# Tuning an antibody against a biotin carboxyl carrier protein

The starting design was a 232-residue antibody Fv, made of the variable domains of a heavy chain (HC) and a light chain (LC). Its target was a biotin carboxyl carrier protein from Pectinatus, possibly just one domain of it. At the outset, the modelling could not place the antibody on the target with any confidence.

The target sequence: MRKNIYWIVLLCMMMVIGIYQQASAQSVINEKTILSGKVSWTIQPGIMVKQGSALVNIATLTGEITACRASADGIVQEVLVHPGDNIGNGQIVVKIIRE

The starting antibody: VH: QVQLVESGGGLVKPGGSLRLSCAASGFTFSDFVMNWVRQAPGKGLEWVGRIKSKADGYTTDHAAPVKGRFAISRDDSENTLYLQMNSLKTEDTAVYYCTTYLLETSSGELDEFDVWGQGTMVTVSS VL: DIQMTQSPSSLSASVGDRVTITCRAGQSVNMLLNWYQQKPGKAPKLLIYAADTLLSGVPSRFSGSGSGTDFTLTISSLQREDFATYYCQQSKSLYSFGGGTKVEIK

The predicted pose of the binder on its target:
């Protein structure tokens, strides 16, 4: 009887840890650039963004264009690139925490 | 074949008006911003203004010396850019170029290049 | 408008020389700076954008450097076809050109 209760508690704790890890992973979005180029501007960490907000721009002949936009509402957690860096299509450049 | 061809230059008196045209071919004209750049004889290049694409609402910008006197428009159905020049001054004497910057994307890579017309001469003189 | 100051206004050089042209912006343009070449009677041609990115087909003897307010165009070994006028142009806030640098024979 005591062995069965111990294993049940352990299993429940492991389930809670698994649910927490799943939820934490889904709350962070890795935002990828859709264009290759030289970074001209980045958003700052801690800024609140809406879906479609510009996160990273690249330099072009006419100035700059947005290469990465927020895919959902959230707060910028981390910016992985800096102005002057060369980035490639599909590279993760910003992480946001979904609201 | 990508091409820009300016026309409508000529001699005009100070205070007069002139309309320049730029015929475009070989690309989807409505997708791209169009610019006017001028060059006085023996002098450097001077940006005059731009008109943005249809997707960007056809908004215009002008350099300070021509603001309020020049107007940029486009007719996407005729692939034609226009420069209406009013209240012309002798310092507006220049070769006028239309120009744009084309880009192509393939797998997220940008391939960019500039396109210029041959220019059309505008002379403002008494 | 952001004022662009180019120097020198002209220079004389021989084939094989290393040529350096400078451009200073009145305020930071980050790296949003282009370089153009123009030969007499011809329209300008873009060589470099984003301070240091060569257009396809531009010879590797051309290079650009700088960011912020101070920029340099370098021709490592001048060729006969490189005698022309060179312009810098910022694209940070609208557009503006430098005054040009005429590169002459001898």
């Amino acid at each position: 009887m005591r062995k069965n209760i111990y294993w049940i508690v352990l299993l429940c704790m492991m389930m809670v840890i698994g649910i927490y890890q799943q939820a934490s992973a889904q709350s962070v979005i890795n935002e990828k650039t859709i264009l290759s180029g030289k970074v001209s501007w980045t958003i700052q960490p801690g800024i609140m963004v809406k879906q479609g907000s510009a996160l990273v721009n690249i330099a072009t002949l006419t100035g700059e264009i947005t290469a990465c936009r927020a895919s959902a509402d959230g707060i910028v957690q981390e910016v992985l690139v800096h102005p002057g860096d060369n980035i490639g299509n599909g590279q993760i450049v910003v992480k946001i925490i979904r609201e | 074949q990508v091409q820009l061809v300016e026309s409508g230059g000529g001699l005009v008196k100070p205070g007069g008006s002139l309309r320049l045209s730029c015929a475009a071919s070989g690309f989807t004209f409505s997708d791209f911003v169009m610019n006017w750049v001028r060059q006085a004889p023996g002098k450097g290049l001077e940006w005059v203004g731009r008109i943005k694409s249809k997707a960007d609402g056809y908004t215009t910008d002008h350099a300070a010396p021509v603001k309020g006197r020049f107007a940029i428009s486009r007719d996407d159905s005729e692939n034609t850019l226009y420069l209406q020049m009013n209240s012309l001054k002798t310092e507006d004497t220049a070769v006028y170029y239309c120009t744009t910057y084309l880009l192509e994307t393939s797998s997220g890579e940008l391939d960019e290049f500039d396109v210029w017309g041959q220019g059309t001469m505008v002379t403002v003189s008494s | 408008d952001i004022q662009m100051t180019q120097s020198p206004s002209s220079l004389s050089a021989s084939v094989g020389d290393r040529v350096t042209i400078t451009c200073r912006a009145g305020q930071s343009v980050n790296m949003l700076l282009n370089w153009y070449q123009q030969k007499p009677g011809k329209a300008p041609k873009l060589l470099i954008y984003a301070a240091d990115t060569l257009l396809s087909g531009v010879p590797s003897r051309f290079s650009g450097s700088g960011s912020g307010t101070d920029f340099t165009l370098t021709i490592s070994s001048l060729q006969r076809e490189d005698f022309a006028t060179y312009y810098c142009q910022q694209s940070k806030s609208l557009y503006s050109f430098g005054g040009g640098t005429k590169v002459e024979i001898k």

All structures and binding effects here are computed predictions, and none was measured in an experiment. Residues are numbered sequentially along each chain, so the numbers may differ from standard antibody schemes. Each trial made one or two swaps in the current lead, the best design up to that point, and was compared with it.

## Trial 1: LC Tyr49→Val

Swapping LC Tyr49→Val was expected to make little difference to binding. The swap traded a large aromatic ring for a small branched side chain at the framework position just before CDR-L2. Neither version had a reliable placement on the target, so there were no contacts to compare. The starting design remained the current lead.

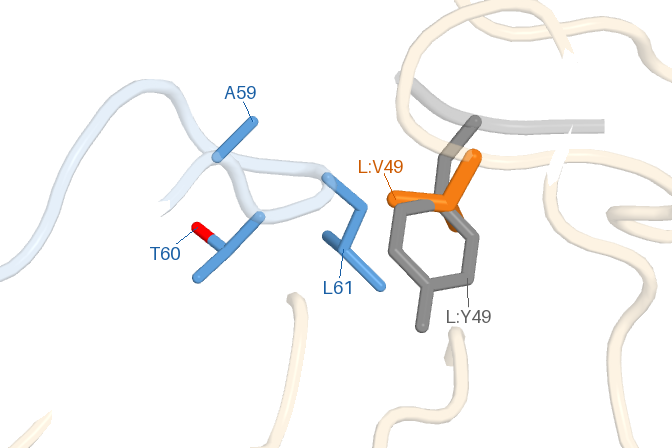
LC Tyr49→Val near target Ala59, Thr60 and Leu61, with the old side chain in gray, the new one in orange and target residues in blue. In every panel, a dashed line is a polar contact in that particular model; the discussion ignores those that don't recur across predictions.

## Trial 2: LC Leu32→Met and LC Tyr49→Arg

Together, LC Leu32→Met and LC Tyr49→Arg were expected to hurt. The first put a more flexible hydrophobic chain into CDR-L1, and the second put a positive charge in the framework. With the binding position still unresolved, the loss could not be traced to a contact or to either swap alone. Both were dropped.

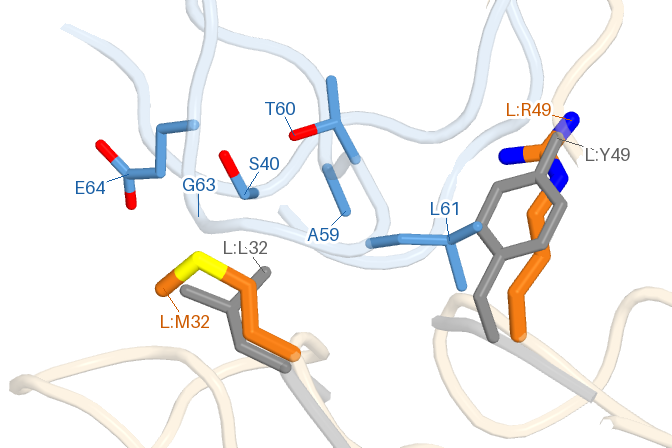
LC Leu32→Met and LC Tyr49→Arg, with target Ser40, Ala59, Thr60, Leu61, Gly63 and Glu64.

## Trial 3: HC Leu110→Ile and HC Asp114→Tyr

The pair HC Leu110→Ile and HC Asp114→Tyr left predicted binding about where it was. Both lay in CDR-H3, where one reshaped a hydrophobic side chain and the other replaced an acid with an aromatic ring. The antibody still had no dependable position on the target, and neither swap was kept.

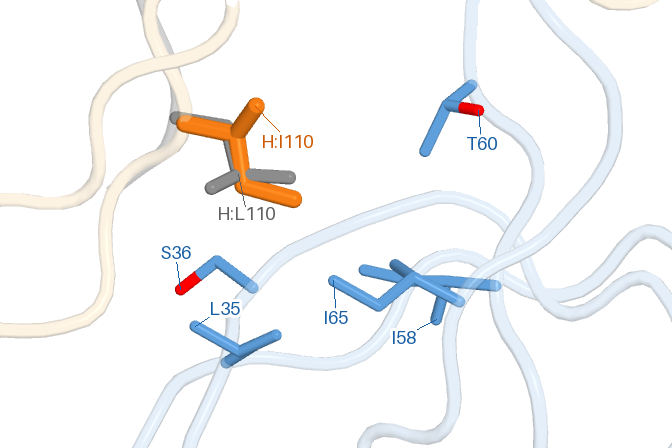
HC Leu110→Ile, with target Leu35, Ser36, Ile58, Thr60 and Ile65.

## Trial 4: HC Glu112→Arg

HC Glu112→Arg was expected to hurt binding. It reversed a charge in CDR-H3 and lengthened the side chain. The placement was uncertain both before and after, so no contact explained the decline. Glutamate stayed.

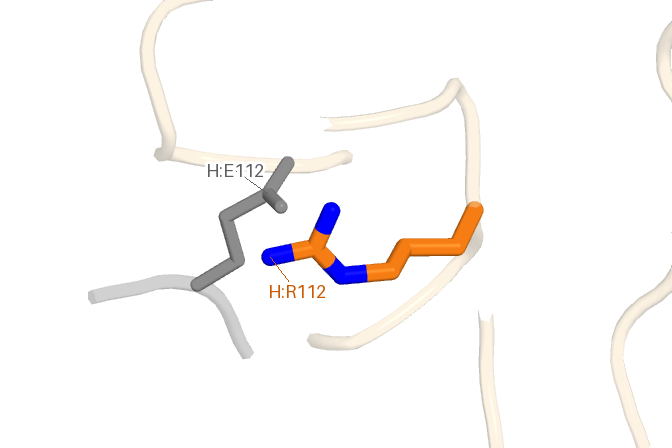
HC Glu112→Arg, with the old binder laid onto the new pose and no target residue close enough to draw.

## Trial 5: HC Tyr101→Arg

The swap HC Tyr101→Arg was expected to hurt as well. Near the start of CDR-H3, a flat aromatic ring gave way to a flexible, charged chain. The ring may have supported the loop or offered a useful packing surface, but neither model was certain enough to show it. Tyrosine was retained.

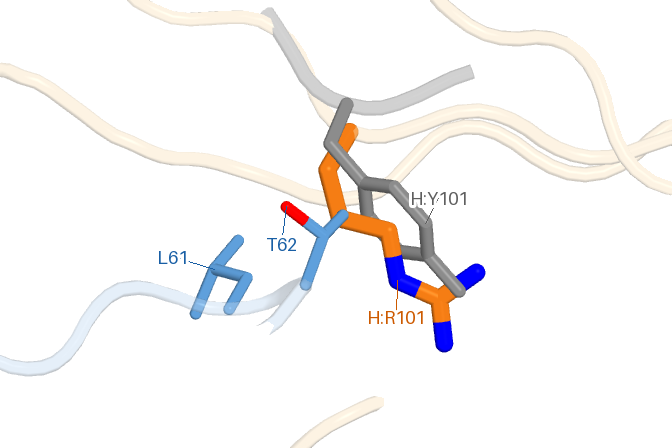
HC Tyr101→Arg, with target Leu61 and Thr62.

## Trial 6: HC Phe113→Lys

HC Phe113→Lys was expected to help. With phenylalanine near the end of CDR-H3, the antibody had lacked a clear binding position. With lysine it had one, although the lysine itself only grazed target Leu61.

So faint a contact hardly explained the gain. This part of CDR-H3 usually lies where the two antibody chains meet, so the swap may have changed how the loop sat or freed some room between them. The Lys113 design became the current lead.

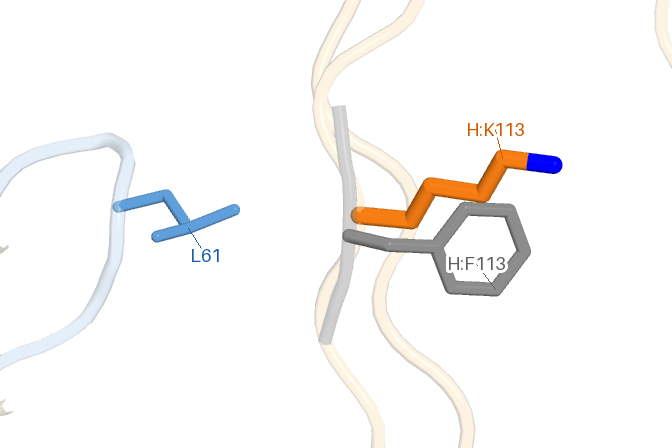
HC Phe113→Lys, with target Leu61.

## Trial 7: LC Asn34→Trp

LC Asn34→Trp was expected to hurt badly. In the current lead, this asparagine at the end of CDR-L1 made a hydrogen bond to the backbone of target Leu61. With tryptophan, the whole complex became uncertain again. A residue close enough to bond with the target's backbone probably had little spare room, and the double ring may have crowded out that stretch of the target. The swap was discarded.

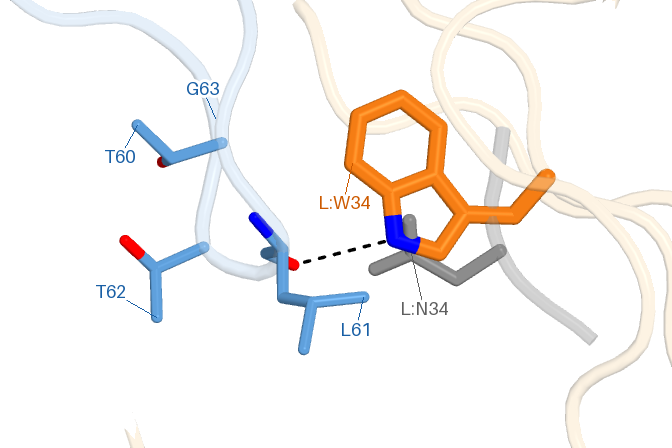
LC Asn34→Trp, with target Thr60, Leu61, Thr62 and Gly63.

## Trial 8: HC Leu110→Trp and LC Leu32→Phe

Combining HC Leu110→Trp with LC Leu32→Phe was expected to hurt. HC Leu110 had rested against a hydrophobic patch of target Leu35, Ile58 and Ile65, while LC Leu32 had lain against target Ala59 and Gly63. After both were enlarged to aromatics, the antibody could no longer be placed reliably. Excess bulk was a plausible cause, but this trial could not say at which position. The current lead was unchanged.

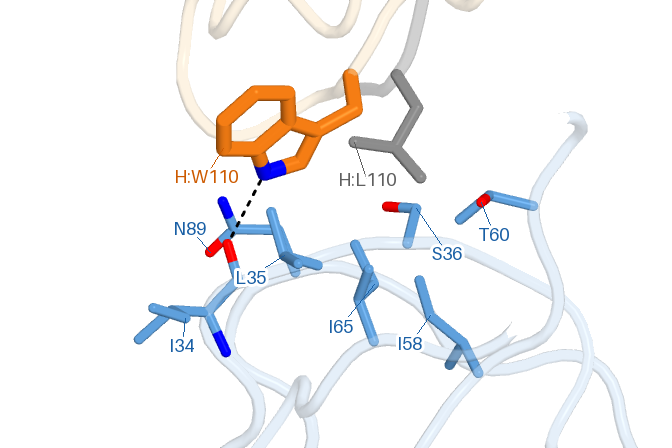
HC Leu110→Trp, with target Ile34, Leu35, Ser36, Ile58, Thr60, Ile65 and Asn89.

## Trial 9: LC Asn34→Met

With LC Asn34→Met, predicted binding was essentially unchanged. Methionine gave up the hydrogen bond to the backbone of target Leu61 and nestled against that residue instead. Nearby, LC Met31 lost its contact with target Gly84. The hydrogen bond therefore seemed replaceable, with nonpolar contact roughly making up for it. The swap was not carried forward.

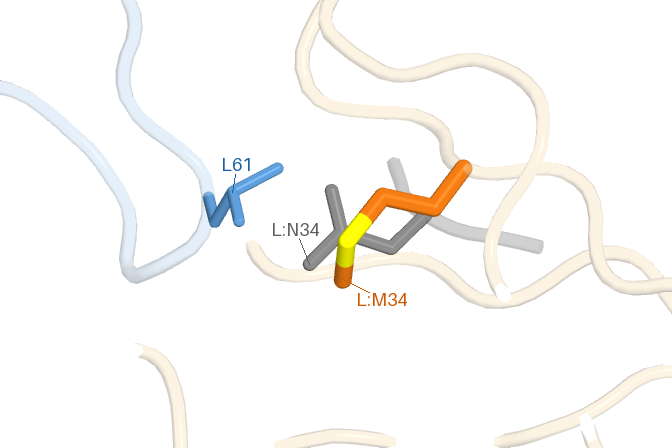
LC Asn34→Met, with target Leu61.

## Trial 10: HC Leu110→His

HC Leu110→His was expected neither to help nor to hurt appreciably. The leucine's contacts with target Leu35, Ile58 and Ile65 disappeared, and the more polar histidine found no consistent partner. Other CDR-H3 contacts went too: HC Thr105 left target Leu35, and the backbones of HC Ser107 and HC Gly108 lost their hydrogen bonds to target Asn89 and Ser36, respectively.

In exchange, HC Leu103 met target Leu61, LC Asn30 formed a hydrogen bond with target Glu64, and LC Leu32 leaned against that same glutamate. The antibody appeared to have shifted to a different, similarly rated fit. Leucine stayed.

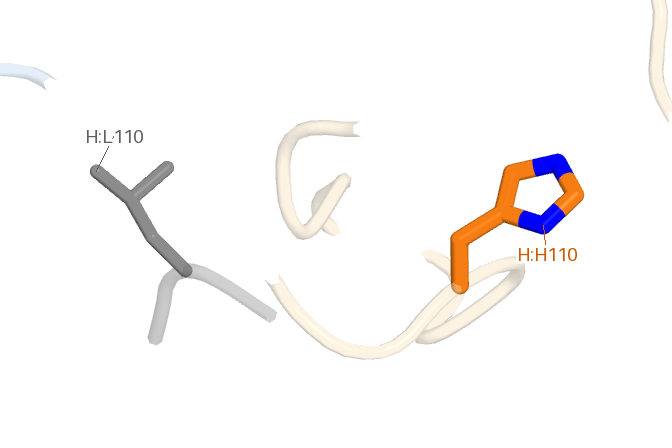
HC Leu110→His, with the old binder laid onto the new pose and no target residue close enough to draw.

## Trial 11: LC Asn34→Leu

The swap LC Asn34→Leu was expected to help. Like methionine, leucine replaced the backbone hydrogen bond with nonpolar contact against target Leu61. The gain came even though HC Thr105 lost touch with target Leu35, and LC Met31 with target Lys38 and Gly84.

The variants at this position suggested that size and shape mattered. Leucine is a hydrophobic residue with nearly the outline of asparagine, whereas methionine is longer and floppier, and tryptophan is far bulkier. This design became the current lead.

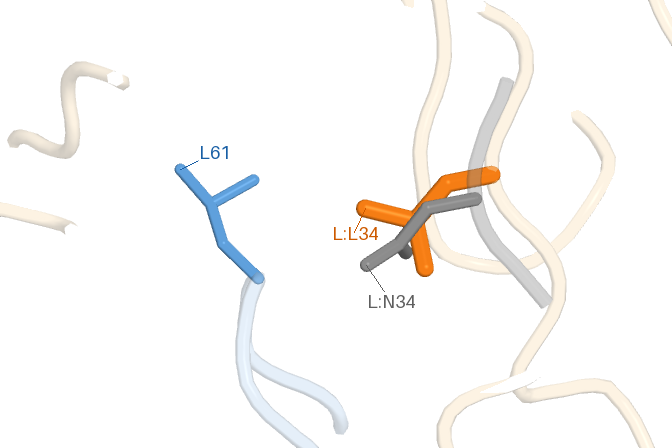
LC Asn34→Leu, with target Leu61.

## Trial 12: HC Val33→Thr

HC Val33→Thr was expected to improve binding. This CDR-H1 swap exchanged a methyl group for a hydroxyl while keeping the branched shape. Neither residue touched the target consistently, so the contacts did not explain the benefit, and any effect was presumably indirect. Thr33 was carried into the current lead.

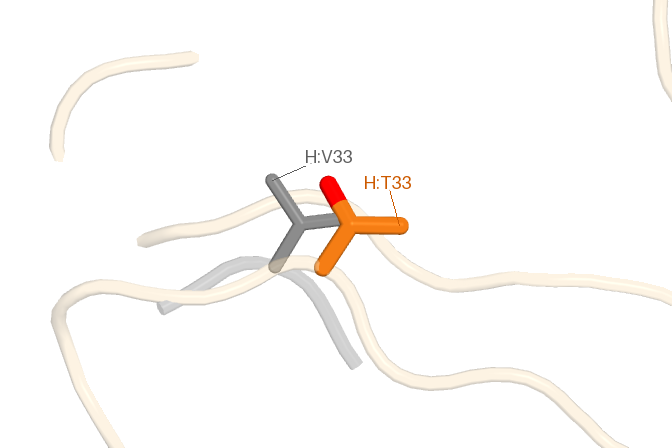
HC Val33→Thr, with no target residue close enough to draw.

## Trial 13: HC Asp111→Glu

HC Asp111→Glu was expected to hurt a great deal. The swap kept the negative charge and added just one methylene, and neither acid had a lasting contact with the target. Elsewhere, LC Leu34 regained a contact with target Leu61 that had faded in the current lead, which did not account for the loss. One possibility was that the shorter aspartate helped hold CDR-H3 in shape. It was kept.

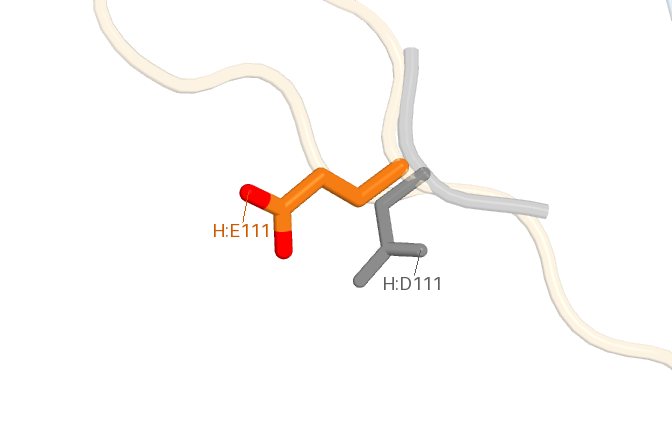
HC Asp111→Glu, with no target residue close enough to draw.

## Trial 14: LC Ser91→His

For LC Ser91→His, the expectation was a large loss in binding. This CDR-L3 serine had sat snugly against target Thr62 and made a hydrogen bond to its backbone. With histidine, no trustworthy placement remained. The ring was probably too large for the space and could not reproduce the short reach of the hydroxyl. The swap was dropped.

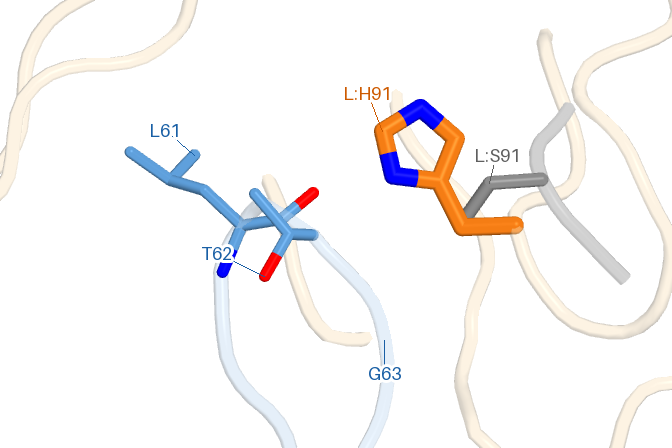
LC Ser91→His, with target Leu61, Thr62 and Gly63.

## Trial 15: HC Glu109→Asp

HC Glu109→Asp was expected to hurt. The CDR-H3 glutamate had formed a hydrogen bond with target Ser36, which the shorter aspartate merely brushed. Added contacts between LC Leu34 and target Leu61, and between LC Ala50 and target Lys38, did not make up the difference. Since the charge was the same, lost reach was the likely problem. Glutamate remained.

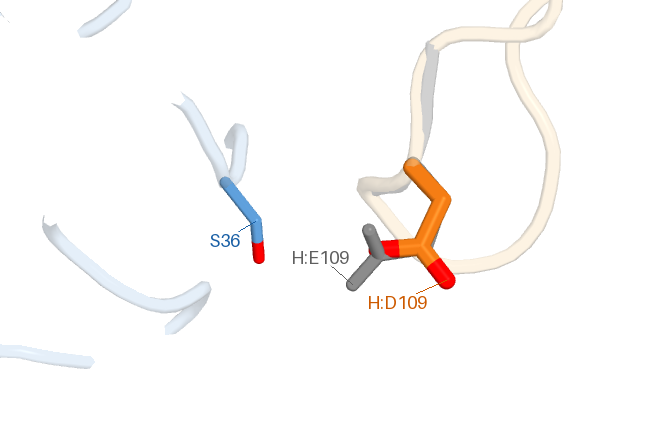
HC Glu109→Asp, with target Ser36.

## Trial 16: LC Leu32→Phe and LC Ser91→Thr

Made together, LC Leu32→Phe and LC Ser91→Thr were expected to help greatly. LC Leu32 had touched target Gly63, and phenylalanine kept that contact while extending to target Ser40. Glycine leaves the backbone exposed, which can suit a flat ring. LC Thr91 preserved both the hydrogen bond and the close fit with target Thr62, and its extra methyl group may have filled space or steadied the hydroxyl.

Neither swap was tried alone, so the credit belonged to the pair. Phe32 had also appeared in trial 8, which hinted that HC Trp110 was the trouble there, although the rest of the design had changed since. Both swaps joined the current lead.

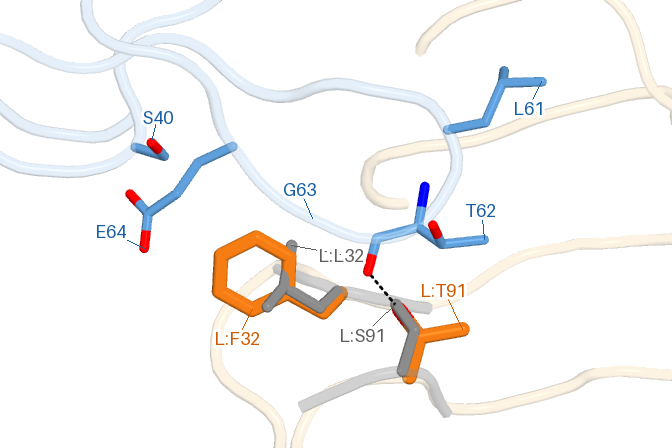
LC Ser91→Thr and LC Leu32→Phe, with target Ser40, Leu61, Thr62, Gly63 and Glu64.

## Trial 17: LC Thr91→Gly

LC Thr91→Gly was expected to hurt. Removing the side chain cost the hydrogen bond to the backbone of target Thr62 and left only a glancing contact. LC Tyr95 picked up a hydrogen bond to the same backbone, but that did not restore predicted binding. Together with the histidine result, this suggested a site suited to a small hydroxyl-bearing side chain. Threonine stayed.

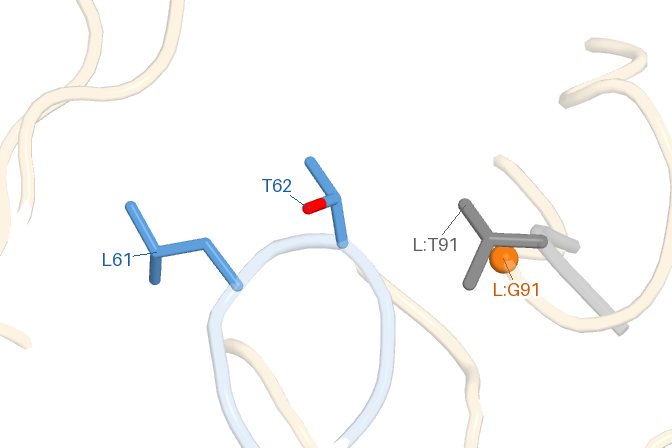
LC Thr91→Gly, with target Leu61 and Thr62.

## Trial 18: HC Gly108→Ser

HC Gly108→Ser was expected to have little effect. The backbone-to-backbone hydrogen bond between this CDR-H3 position and target Ser36 survived, as it needed no particular side chain. Serine added a contact with target Asn89 while HC Thr105 lost its contact with target Leu35, and the two changes may have cancelled. The current lead kept its glycine.

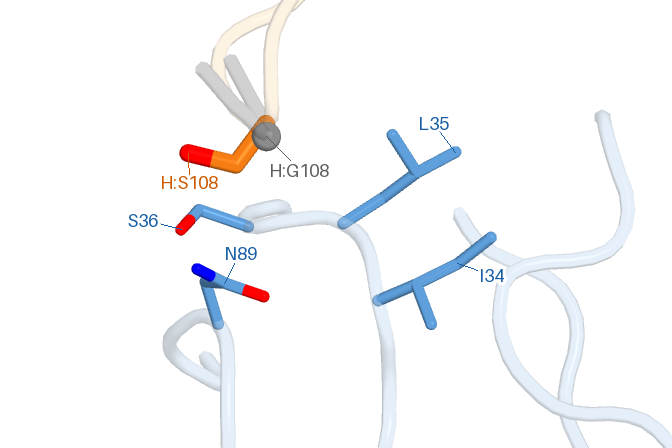
HC Gly108→Ser, with target Ile34, Leu35, Ser36 and Asn89.

## The final design

The best design overall came from trial 16 and carried HC Val33→Thr, HC Phe113→Lys, LC Leu32→Phe, LC Asn34→Leu and LC Ser91→Thr. It was predicted to bind far better than the start, with a confidently modelled interface.

The final sequence: VH: QVQLVESGGGLVKPGGSLRLSCAASGFTFSDFTMNWVRQAPGKGLEWVGRIKSKADGYTTDHAAPVKGRFAISRDDSENTLYLQMNSLKTEDTAVYYCTTYLLETSSGELDEKDVWGQGTMVTVSS VL: DIQMTQSPSSLSASVGDRVTITCRAGQSVNMFLLWYQQKPGKAPKLLIYAADTLLSGVPSRFSGSGSGTDFTLTISSLQREDFATYYCQQTKSLYSFGGGTKVEIK

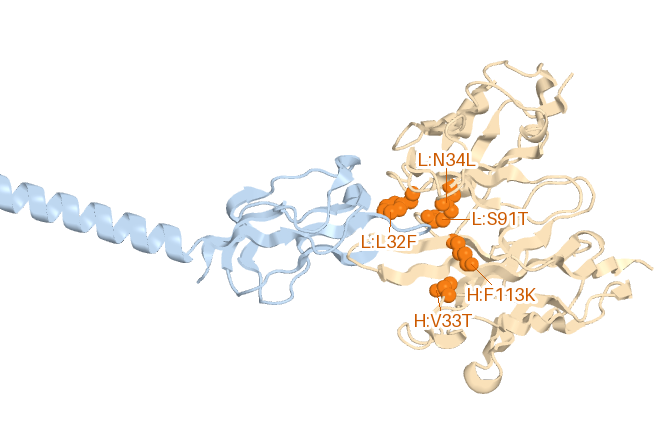
The whole final complex, with the target in pale blue, the binder in pale orange and the side chains that differ from the start as orange spheres.

## What this target wants from a binder

The predictions favored a close fit around the target loop from Thr60 to Gly63. Target Leu61 was surrounded by HC Tyr101 and LC Leu46, Tyr49 and Leu55, while HC Glu112 lay against it and hydrogen-bonded to its backbone. Target Thr62 met HC Tyr101, LC Tyr95 and LC Thr91. Around this loop, the models preferred a small hydroxyl-bearing residue at LC 91 and, in combination with threonine there, an aromatic ring at LC 32 spanning target Ser40 and Gly63. Leucine did best at LC 34, although it had no consistent target contact in the final model.

CDR-H3 also held a second patch. HC Leu110 covered target Leu35 and Ile58, with HC Thr105 also against Leu35, though histidine at HC 110 was tolerated through a different fit. Target Ser36 made hydrogen bonds with the backbone of HC Gly108 and with HC Glu109, where the longer acid was preferred. At another edge, target Lys38 formed a salt bridge with LC Asp52 and a hydrogen bond with the backbone of LC Ala50, and it lay against LC Met31. These LC positions were never varied.

The predictions also favored threonine at HC 33, aspartate at HC 111 and lysine at HC 113, for reasons that direct contacts did not reveal. They argued against arginine at HC 101 or HC 112, against removing the side chain at LC 91, and strongly against lengthening HC Asp111 or putting a bulky ring at LC 34 or LC 91.